A tryptophan on a strand of isoprenyl transferase marks the site for this nanobody. The site also takes in a proline-rich stretch near the target's N-terminus, several charged side chains and part of its C-terminal tail. The structures here are models, and every effect on binding is predicted from them rather than measured.

Target sequence: MAAEENSPSAGAQGRSAEAPPPLHVAVVMDGNGRWAKRRGLPRSLGHRAGVEALKRTVSAAPDLNIRWLTVFGFSTENWSRPAAEVAELMALPKRYFESDIARLEREGVRVRVIGRREGLSPELVKLVEDAQARTAHNDRFFLNIAFNYGGQADIADAARRFAEDVAAGRARPEELTEQLFASHLATADSPAPDVIIRPSGEQRLSNFLLWEAAYAELVFQDVLWPDYGAEHLKAALQVFAGRDRRYGAVVADDVLAAG

Starting nanobody: QWQLVESGGGLVQAGGSLRLSCTASGFTLSNGYNGWYRQTAGNEREWVAFISSNGVIDYADSVKGRFTISRDNAKNTVYLQMNSLKPEDTAVYYCATILYPLGKRAYYWGQGTPVTVSS

Predicted starting complex, target first:
Amino acid sequence: MAAEENSPSAGAQGRSAEAPPPLHVAVVMDGNGRWAKRRGLPRSLGHRAGVEALKRTVSAAPDLNIRWLTVFGFSTENWSRPAAEVAELMALPKRYFESDIARLEREGVRVRVIGRREGLSPELVKLVEDAQARTAHNDRFFLNIAFNYGGQADIADAARRFAEDVAAGRARPEELTEQLFASHLATADSPAPDVIIRPSGEQRLSNFLLWEAAYAELVFQDVLWPDYGAEHLKAALQVFAGRDRRYGAVVADDVLAAG
Amino acid sequence: QWQLVESGGGLVQAGGSLRLSCTASGFTLSNGYNGWYRQTAGNEREWVAFISSNGVIDYADSVKGRFTISRDNAKNTVYLQMNSLKPEDTAVYYCATILYPLGKRAYYWGQGTPVTVSS
């Protein structure tokens, strides 16, 4: 990897400064508790600050050539946390949508909440479905919020949907391709992410977008989520651009030797 | 052994239509992200349209409603149908594809096809 830039065949066509295609960026919103603890604040205030960071990040994203933003808010594994913390986390979508949904609607943002509805209160389910319905016709920017989401569960659900199609005579097993499988995932309406960002110092996916991550650049940052903003998002994209700047196909000798 | 070959450019009057084609050999287009870009003299190359491997389509605001991207997997070809053309659409149009040979992201560009829209 490091020697590729010094290769006689290495170079950049469609350089990183040229107009790249619009991006799908995915972010794990991690570090709220640690942020609050460092400041001697209740965990709930860390989660509230995290909602403000989400607002800033959504507002900054379009100016950075981001068309799709997926954020990880609550995992299927988070149910094992203390009940008080789970209750705090369950209240965050209401806080975000009450403060911002009208602005998101006006600004052309389409909101999707991906993840299972099982275990969510009827009030929360209605809130989520209303936010999606209000913004369903928007097409300027796409916000996916992963809530009660697990990548393994999503893959299993996609497999079940294909199996049901086969059982109903709508498909045959040999018709399955990677593209057809992906059409059953919760993220099917978005392209695959170009970059997955995890702030707060952890270097793992934690069940986020497992299928979709296959070719995503992974960028890890130390900043805790409540401190996240436009400058951190820009920095992550610069790391991504620096890693993705070679032109054309890999030199044929190198590719064939690797095979 | 890979190629992207563009065709369909030319001279057309304002209000007219052109259909650009980009045919791939040596790899399968639908495994990647396919896009159209354009470049006017003295300016940077600008994104116009894309279609992702899973079929998600998007357009630059300047062409939305007038241009349509599509892909024919059987012919390994991506198209750009350009309707209601304006003199401002005059540019060299490039097909581009992002693929992942050996798991690494790689950009592939065609040589470009010129489009001139006369007033």
């Amino acid at each position: 990897m490091a020697a590729e830039e010094n290769s006689p065949s290495a170079g950049a066509q469609g350089r990183s400064a040229e107009a790249p295609p619009p991006l799908h960026v995915a972010v794990v919103m991690d570090g709220n508790g640690r942020w609050a603890k460092r400041r001697g604040l209740p965990r709930s205030l860390g989660h509230r600050a995290g909602v403000e960071a989400l607002k800033r990040t959504v507002s900054a994203a379009p100016d950075l050539n981001i068309r799709w933003l997926t954020v990880f808010g609550f995992s299927t594994e988070n149910w094992s946390r203390p009940a008080a913390e789970v209750a705090e986390l369950m209240a965050l979508p209401k806080r975000y949508f009450e403060s911002d949904i009208a602005r998101l609607e006006r600004e052309g943002v389409r909101v999707r909440v991906i993840g299972r509805r099982e275990g969510l209160s009827p009030e929360l389910v209605k809130l989520v479905e209303d936010a999606q319905a209000r913004t369903a016709h928007n097409d300027r920017f796409f916000l996916n919020i992963a809530f009660n989401y697990g990548g393994q569960a999503d893959i299993a659900d996609a497999a079940r949907r294909f199996a049901e199609d086969v059982a109903a005579g709508r498909a045959r097993p040999e018709e399955l391709t990677e593209q057809l499988f992906a059409s059953h995932l919760a993220t099917a309406d978005s392209p695959a992410p170009d970059v997955i960002i995890r702030p707060s110092g952890e270097q793992r996916l934690s069940n986020f977008l497992l299928w979709e991550a296959a070719y995503a650049e992974l960028v890890f940052q130390d900043v805790l989520w409540p401190d996240y903003g436009a400058e951190h998002l820009k920095a992550a994209l610069q790391v991504f651009a620096g890693r993705d700047r070679r032109y054309g196909a890999v030199v044929a000798d190198d590719v064939l030797a690797a095979g | 052994q890979w190629q992207l070959v563009e065709s369909g450019g030319g001279l057309v009057q304002a209000g007219g239509s052109l259909r650009l084609s980009c045919t791939a050999s040596g790899f399968t287009l639908s495994n990647g992200y396919n896009g159209w870009y354009r470049q006017t003299a003295g300016n940077e190359r600008e994104w116009v349209a894309f279609i992702s491997s899973n079929g998600v389509i998007d357009y630059a605001d300047s062409v939305k409603g007038r241009f349509t991207i599509s892909r024919d997997n059987a012919k390994n070809t991506v198209y750009l149908q350009m309707n209601s053309l304006k003199p401002e659409d005059t540019a060299v149009y490039y097909c581009a594809t992002i693929l992942y040979p050996l798991g690494k992201r790689a950009y592939y560009w065609g040589q470009g096809t010129p489009v001139t829209v006369s007033s």

Residues are numbered sequentially along each chain, not by an antibody scheme. The target's tryptophan is W68, and the binder's CDR2 covers it with F50, V56 and D58. In CDR3, R105 forms salt bridges with target D194 and D244, while Y100, Y107 and Y108 rest against target Y215, D244 and A249, respectively. All changes are in the binder. Each mutant is made from and compared with the template, the best design so far, which at first is the starting nanobody.

Y100H, in CDR3, is far inferior by the score. The tyrosine lies against target Y215, and histidine offers a smaller, more polar ring in its place. Weaker aromatic packing might matter in this template, but the mutant cannot be placed reliably on the target, so the cause is uncertain.

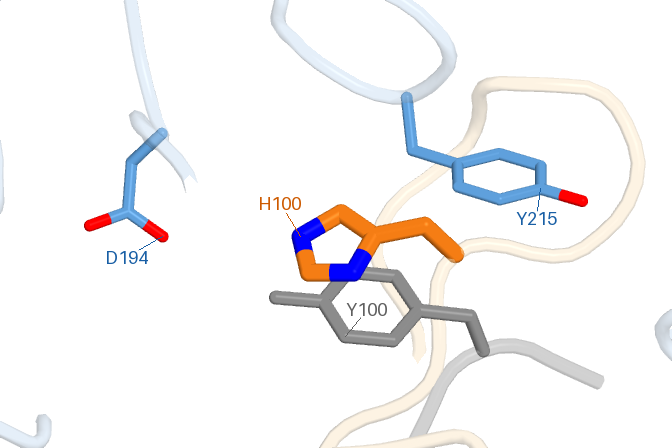
Y100H with target D194 and Y215, showing the old side chain in gray, the new one in orange and the target's residues in blue. Throughout, dashed lines are the polar contacts of just the one model drawn; the text goes by what most predictions agree on, which may be fewer bonds.

Y107N, also in CDR3, is computed to be strongly unfavorable. Y107 both hydrogen-bonds to target D244 and packs against it. Asparagine can donate a hydrogen bond too, but it is shorter and has no ring, so it may fit this spot poorly. No dependable model of the complex emerges to test that idea.

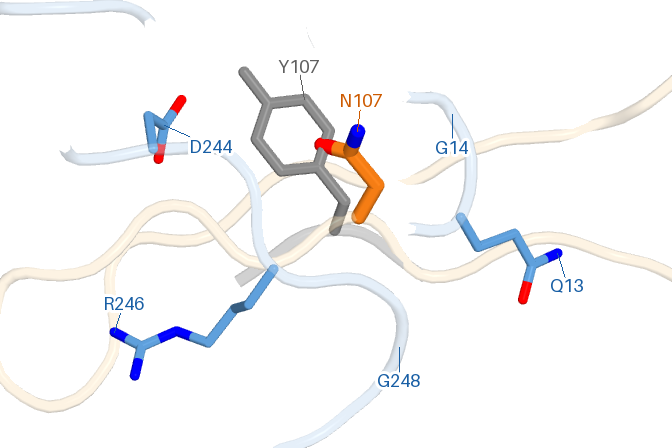
Y107N on the template's pose, with target D244, R246 and G248.

Combining S52W in CDR2 with G103L, R105W and Y107M in CDR3 gives a mutant that is much inferior by the score. In the template, S52 sits against target P191, G103 grazes Y215, R105 pairs with both aspartates and leans on F240, and Y107 bonds to D244. The changes add bulk at two small positions and remove a positive charge facing acidic residues. Either could hurt, but the binding mode is unresolved and no change is isolated.

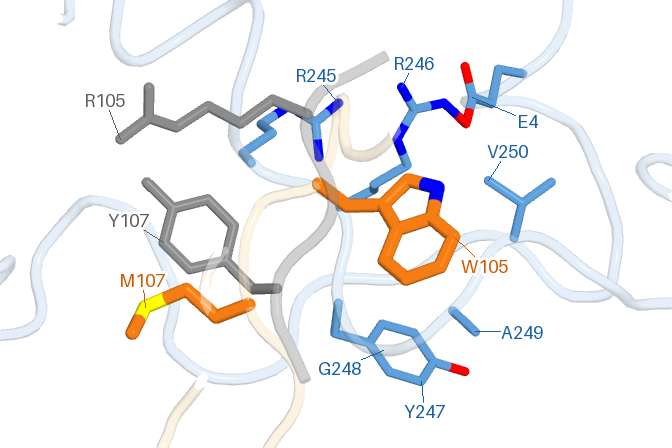
R105W and Y107M on the template's pose, beside the target stretch from R245 to V250.

Y100F, G103D, R105T and Y108A, all in CDR3, are together computed to be highly unfavorable. Y100 and G103 originally lie by target Y215, and Y108 covers A249. Threonine cannot reproduce the salt bridges of R105, and the added aspartate makes the loop more negative near target D194 and D244. A charge mismatch is plausible, although the mutant has no trustworthy pose to confirm it.

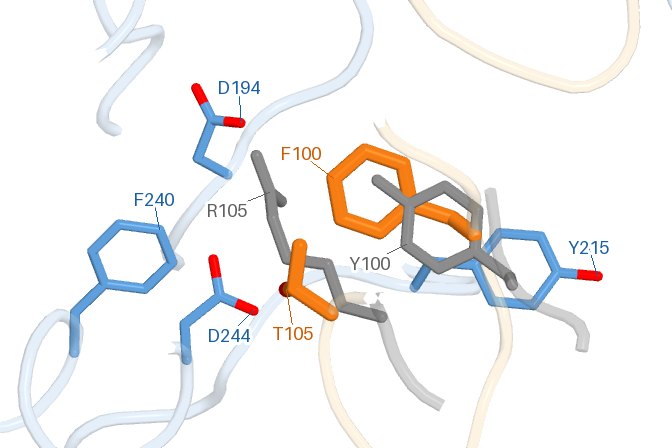
R105T and Y100F on the template's pose, with target D194, Y215, F240 and D244.

The mutant carrying S30Y in CDR1 and Y100N, L102G and R105K in CDR3 is inferior by the score. S30 bonds to target Q179 through its backbone, which tyrosine could in principle also do, and L102 has no lasting contact. Asparagine removes the ring that meets target Y215, while lysine keeps the charge of R105 but lacks the broad guanidinium group suited to bridging two carboxylates. Where the new side chains land is unclear, as is the share of each in the loss.

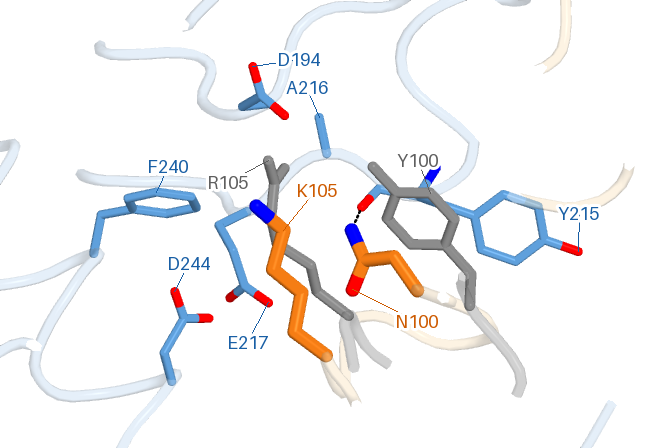
R105K and Y100N among target D194, Y215, E217, F240 and D244.

S53T, in CDR2, is computed to be very unfavorable. The serine only brushes target Q179, and threonine adds just a methyl group, yet the nanobody no longer has a well-defined position. The contacts do not explain this result.

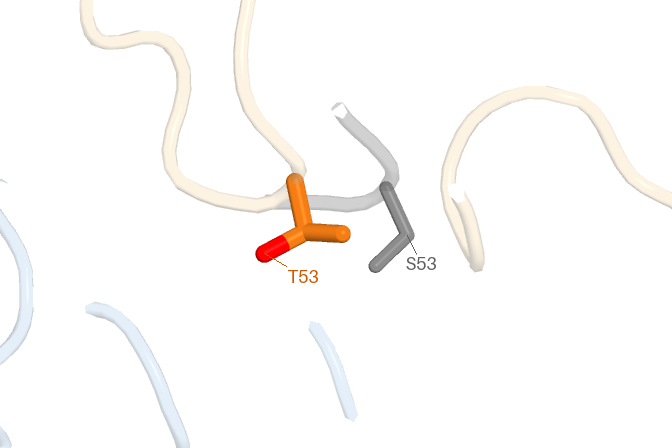
S53T, with no target residue near enough to be drawn.

By the score, Y100V in CDR3 is inferior to the template. Valine is hydrophobic, but it is short and branched and may not reach target Y215 as the tyrosine ring does. This remains an inference, since the mutant's placement is uncertain.

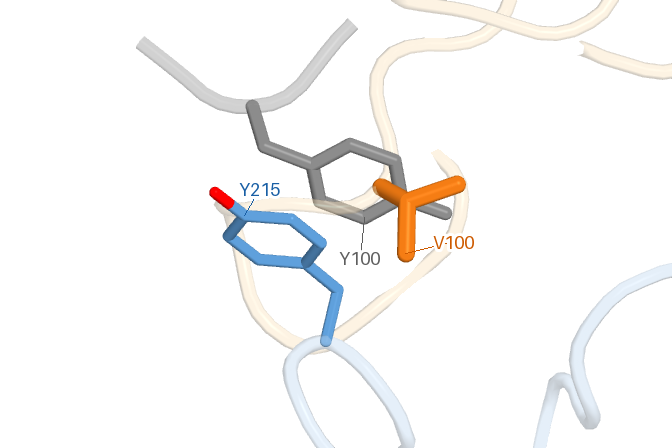
Y100V on the template's pose, with target Y215.

The CDR2 change S52R comes out far inferior by the score. The small serine fits against target P191, in a loop that binder N54 and V56 also engage. No reliable contacts can be assigned to the arginine, but a long, charged side chain probably has little room there.

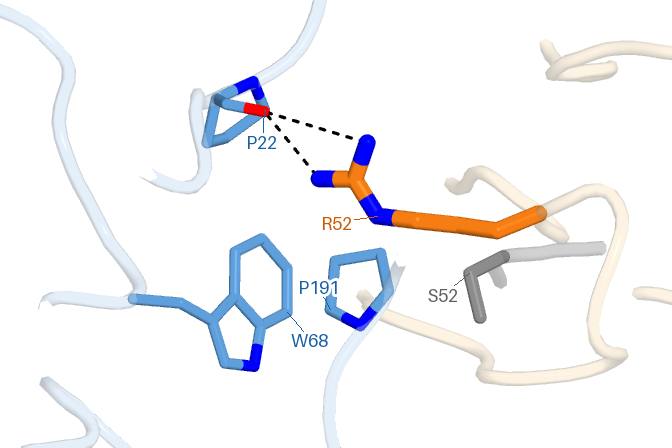
S52R with target P22, W68 and P191.

F50T and Y59P in CDR2, joined by A106L and Y108I in CDR3, are computed to be strongly unfavorable. F50 packs against target P22 and W68, and Y108 against A249, whereas Y59 and A106 only skim R67 and G248. Threonine gives up a broad aromatic surface, and proline removes a backbone NH and may distort the chain. With no settled pose for the mutant, these remain possibilities, and the four changes cannot be separated.

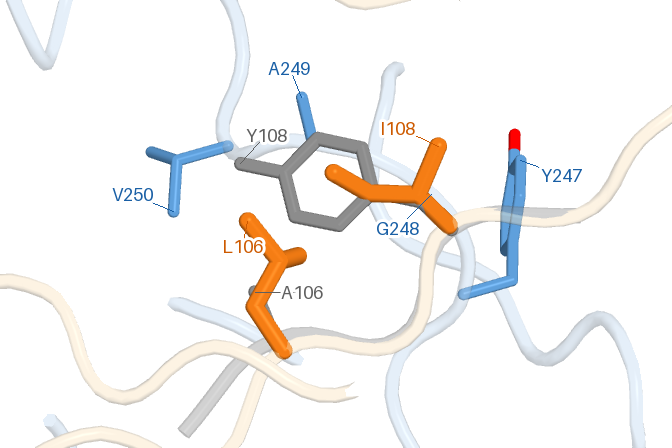
Y108I and A106L on the template's pose, with target Y247, G248, A249 and V250.

On its own, the CDR3 change Y108G is inferior by the score. Glycine removes the side chain that rests on target A249 and loosens the backbone. Either effect could contribute, but the modeled complex is too uncertain to tell.

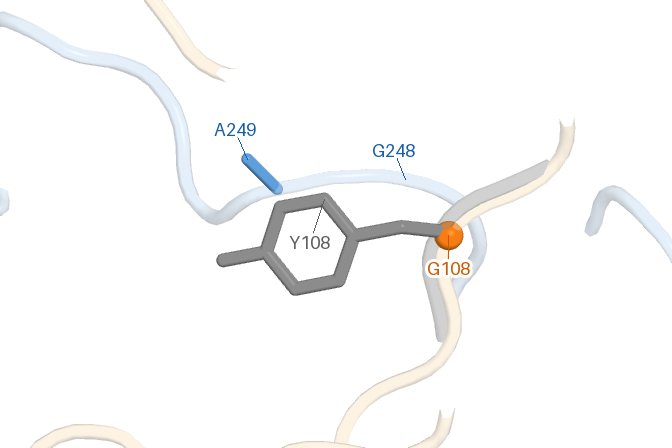
Y108G on the template's pose, with target G248 and A249.

Y33R, in CDR1, is far superior by the score. The tyrosine lies against target P21, whereas the arginine forms a salt bridge with D194. The pose shifts, and framework W47 gains a backbone-to-backbone hydrogen bond with target A19 as well as packing against P20. A second positive charge appears to suit this acidic spot, and the closer fit to the proline-rich stretch may add to the benefit. This mutant becomes the template.

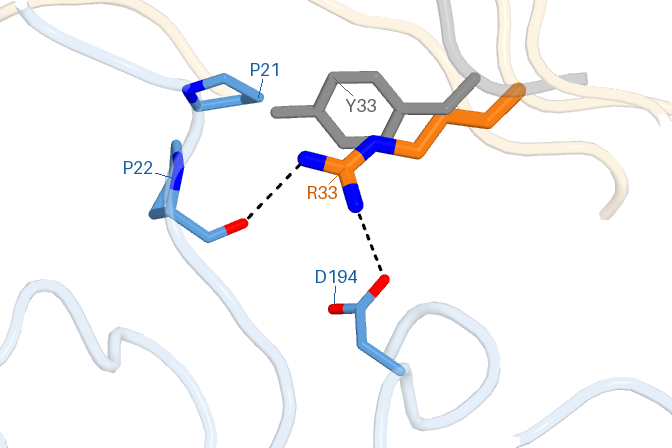
Y33R with target P21, P22 and D194.

Adding S52A and D58P in CDR2 and Y100E and Y107M in CDR3 is computed to be highly unfavorable. In the template, S52 meets target P191, D58 pairs with R67 and touches W68, and Y100 meets Y215. Y107 bonds to target D244 and lies along the stretch from there to Y247. Proline cannot keep the salt bridge, and glutamate puts a negative charge where a ring was. Both are plausible costs, though neither is isolated and the mutant's orientation is undetermined.

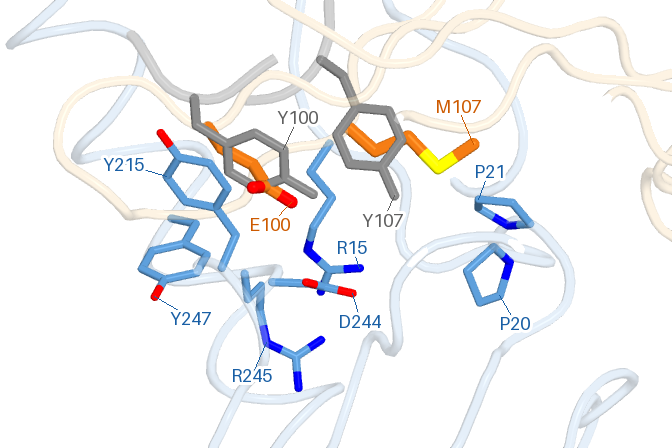
Y107M and Y100E with target residues including Y215, D244, R245 and Y247.

The CDR3 set I98L, Y100H, L102G and A106V is computed to be favorable. Position 98 has no steady contact before or after, and G102 gives up only a glancing touch on target A258. H100 keeps the packing against Y215, and V106 packs against V250, where alanine merely grazed R245. Elsewhere, framework W2 gains contact with target A252, while Y107 loses both its hydrogen bond and its packing with D244. Added hydrophobic contact with the tail may explain the gain, but no single change can be credited. Y100H, very costly alone in the starting nanobody, is accommodated here, so its effect seems to depend on its surroundings. All four changes join Y33R in the template.

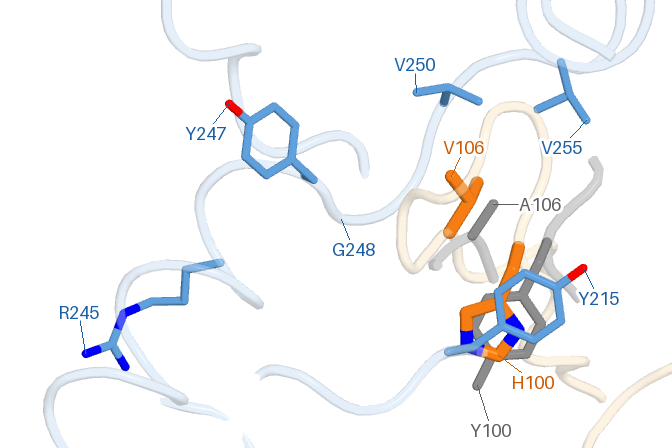
A106V and Y100H with target Y215, R245, Y247, V250 and V255.

D58L in CDR2, with H100E, P101Y and G103I in CDR3, is much inferior by the score. The nanobody adopts a different pose. D58's salt bridge to target R67 and packing against W68 give way to leucine contacts with Q179 and L180. E100 has no steady partner in place of Y215, Y101 trades the proline's packing against V255 for a faint touch on E129, and position 103 brushes R116 instead of Y215. These scattered contacts apparently do not make up for those lost, and the template stays as it is.

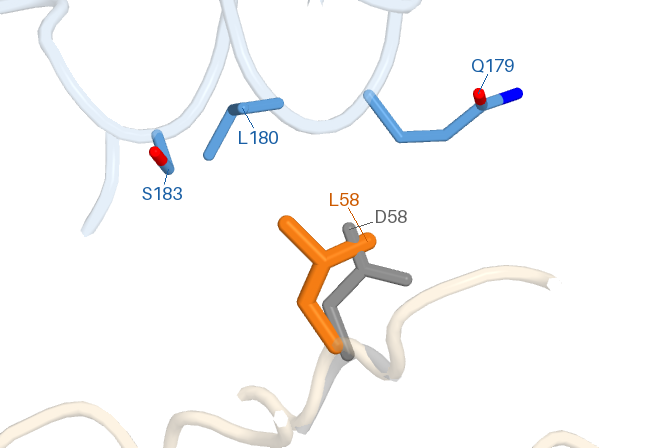
D58L with target Q179, L180 and S183, the template overlaid on the mutant's pose.

V56Y, in CDR2, is computed to be very unfavorable. Like valine, tyrosine packs against target W68, D189, S190 and P191. It also adds a hydrogen bond to W68, and binder F50 gains contact with P191. However, binder N54 loses its bond to the backbone of A188, S30 its backbone bond to Q179, and W2 its packing against L256. The larger ring may nudge the nanobody out of place, so that local gains cost more elsewhere.

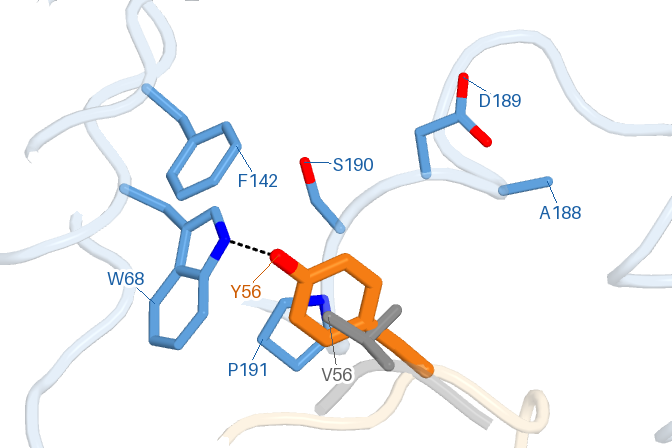
V56Y with target W68, F142 and the loop from A188 to P191.

The best design overall carries Y33R, I98L, Y100H, L102G and A106V. It is far superior to the starting nanobody by the score, and its interface is predicted with confidence.

Final nanobody: QWQLVESGGGLVQAGGSLRLSCTASGFTLSNGRNGWYRQTAGNEREWVAFISSNGVIDYADSVKGRFTISRDNAKNTVYLQMNSLKPEDTAVYYCATLLHPGGKRVYYWGQGTPVTVSS

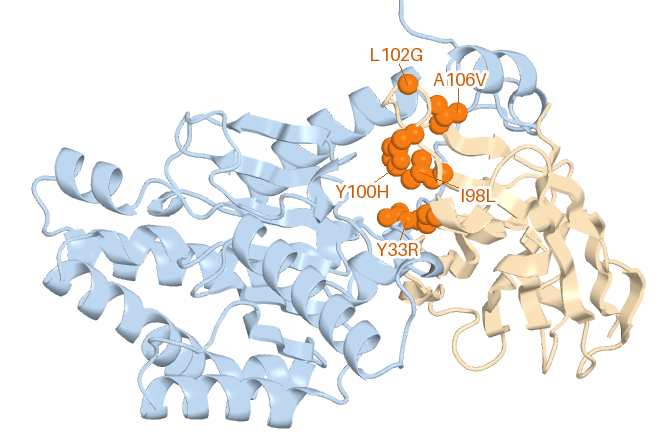
The whole final complex, with the target pale blue, the binder pale orange and the side chains that differ from the start as orange spheres.

The predictions favor a binder that matches this target's charges, with arginines at 33 and 105 facing target D194, the latter also reaching D244, and an aspartate at 58 facing target R67. They favor aromatic Y37, W47 and F50 along the target's P20 to P22 stretch, with F50 also against W68. CDR2 does best with compact S52, N54 and V56 at the target's A188 to P191 loop and serine at 53, while binder S30 and N31 hydrogen-bond to Q179. In CDR3, the preferred combination has a ring at 100 against target Y215, tyrosine or histidine depending on context, and nonpolar P101 and V106 joining framework W2 on the tail. The predictions argue against adding bulk at 52, 53 or 56, replacing the tyrosines at 107 or 108 with small residues, and combinations that remove R105 or D58 or make CDR3 more acidic.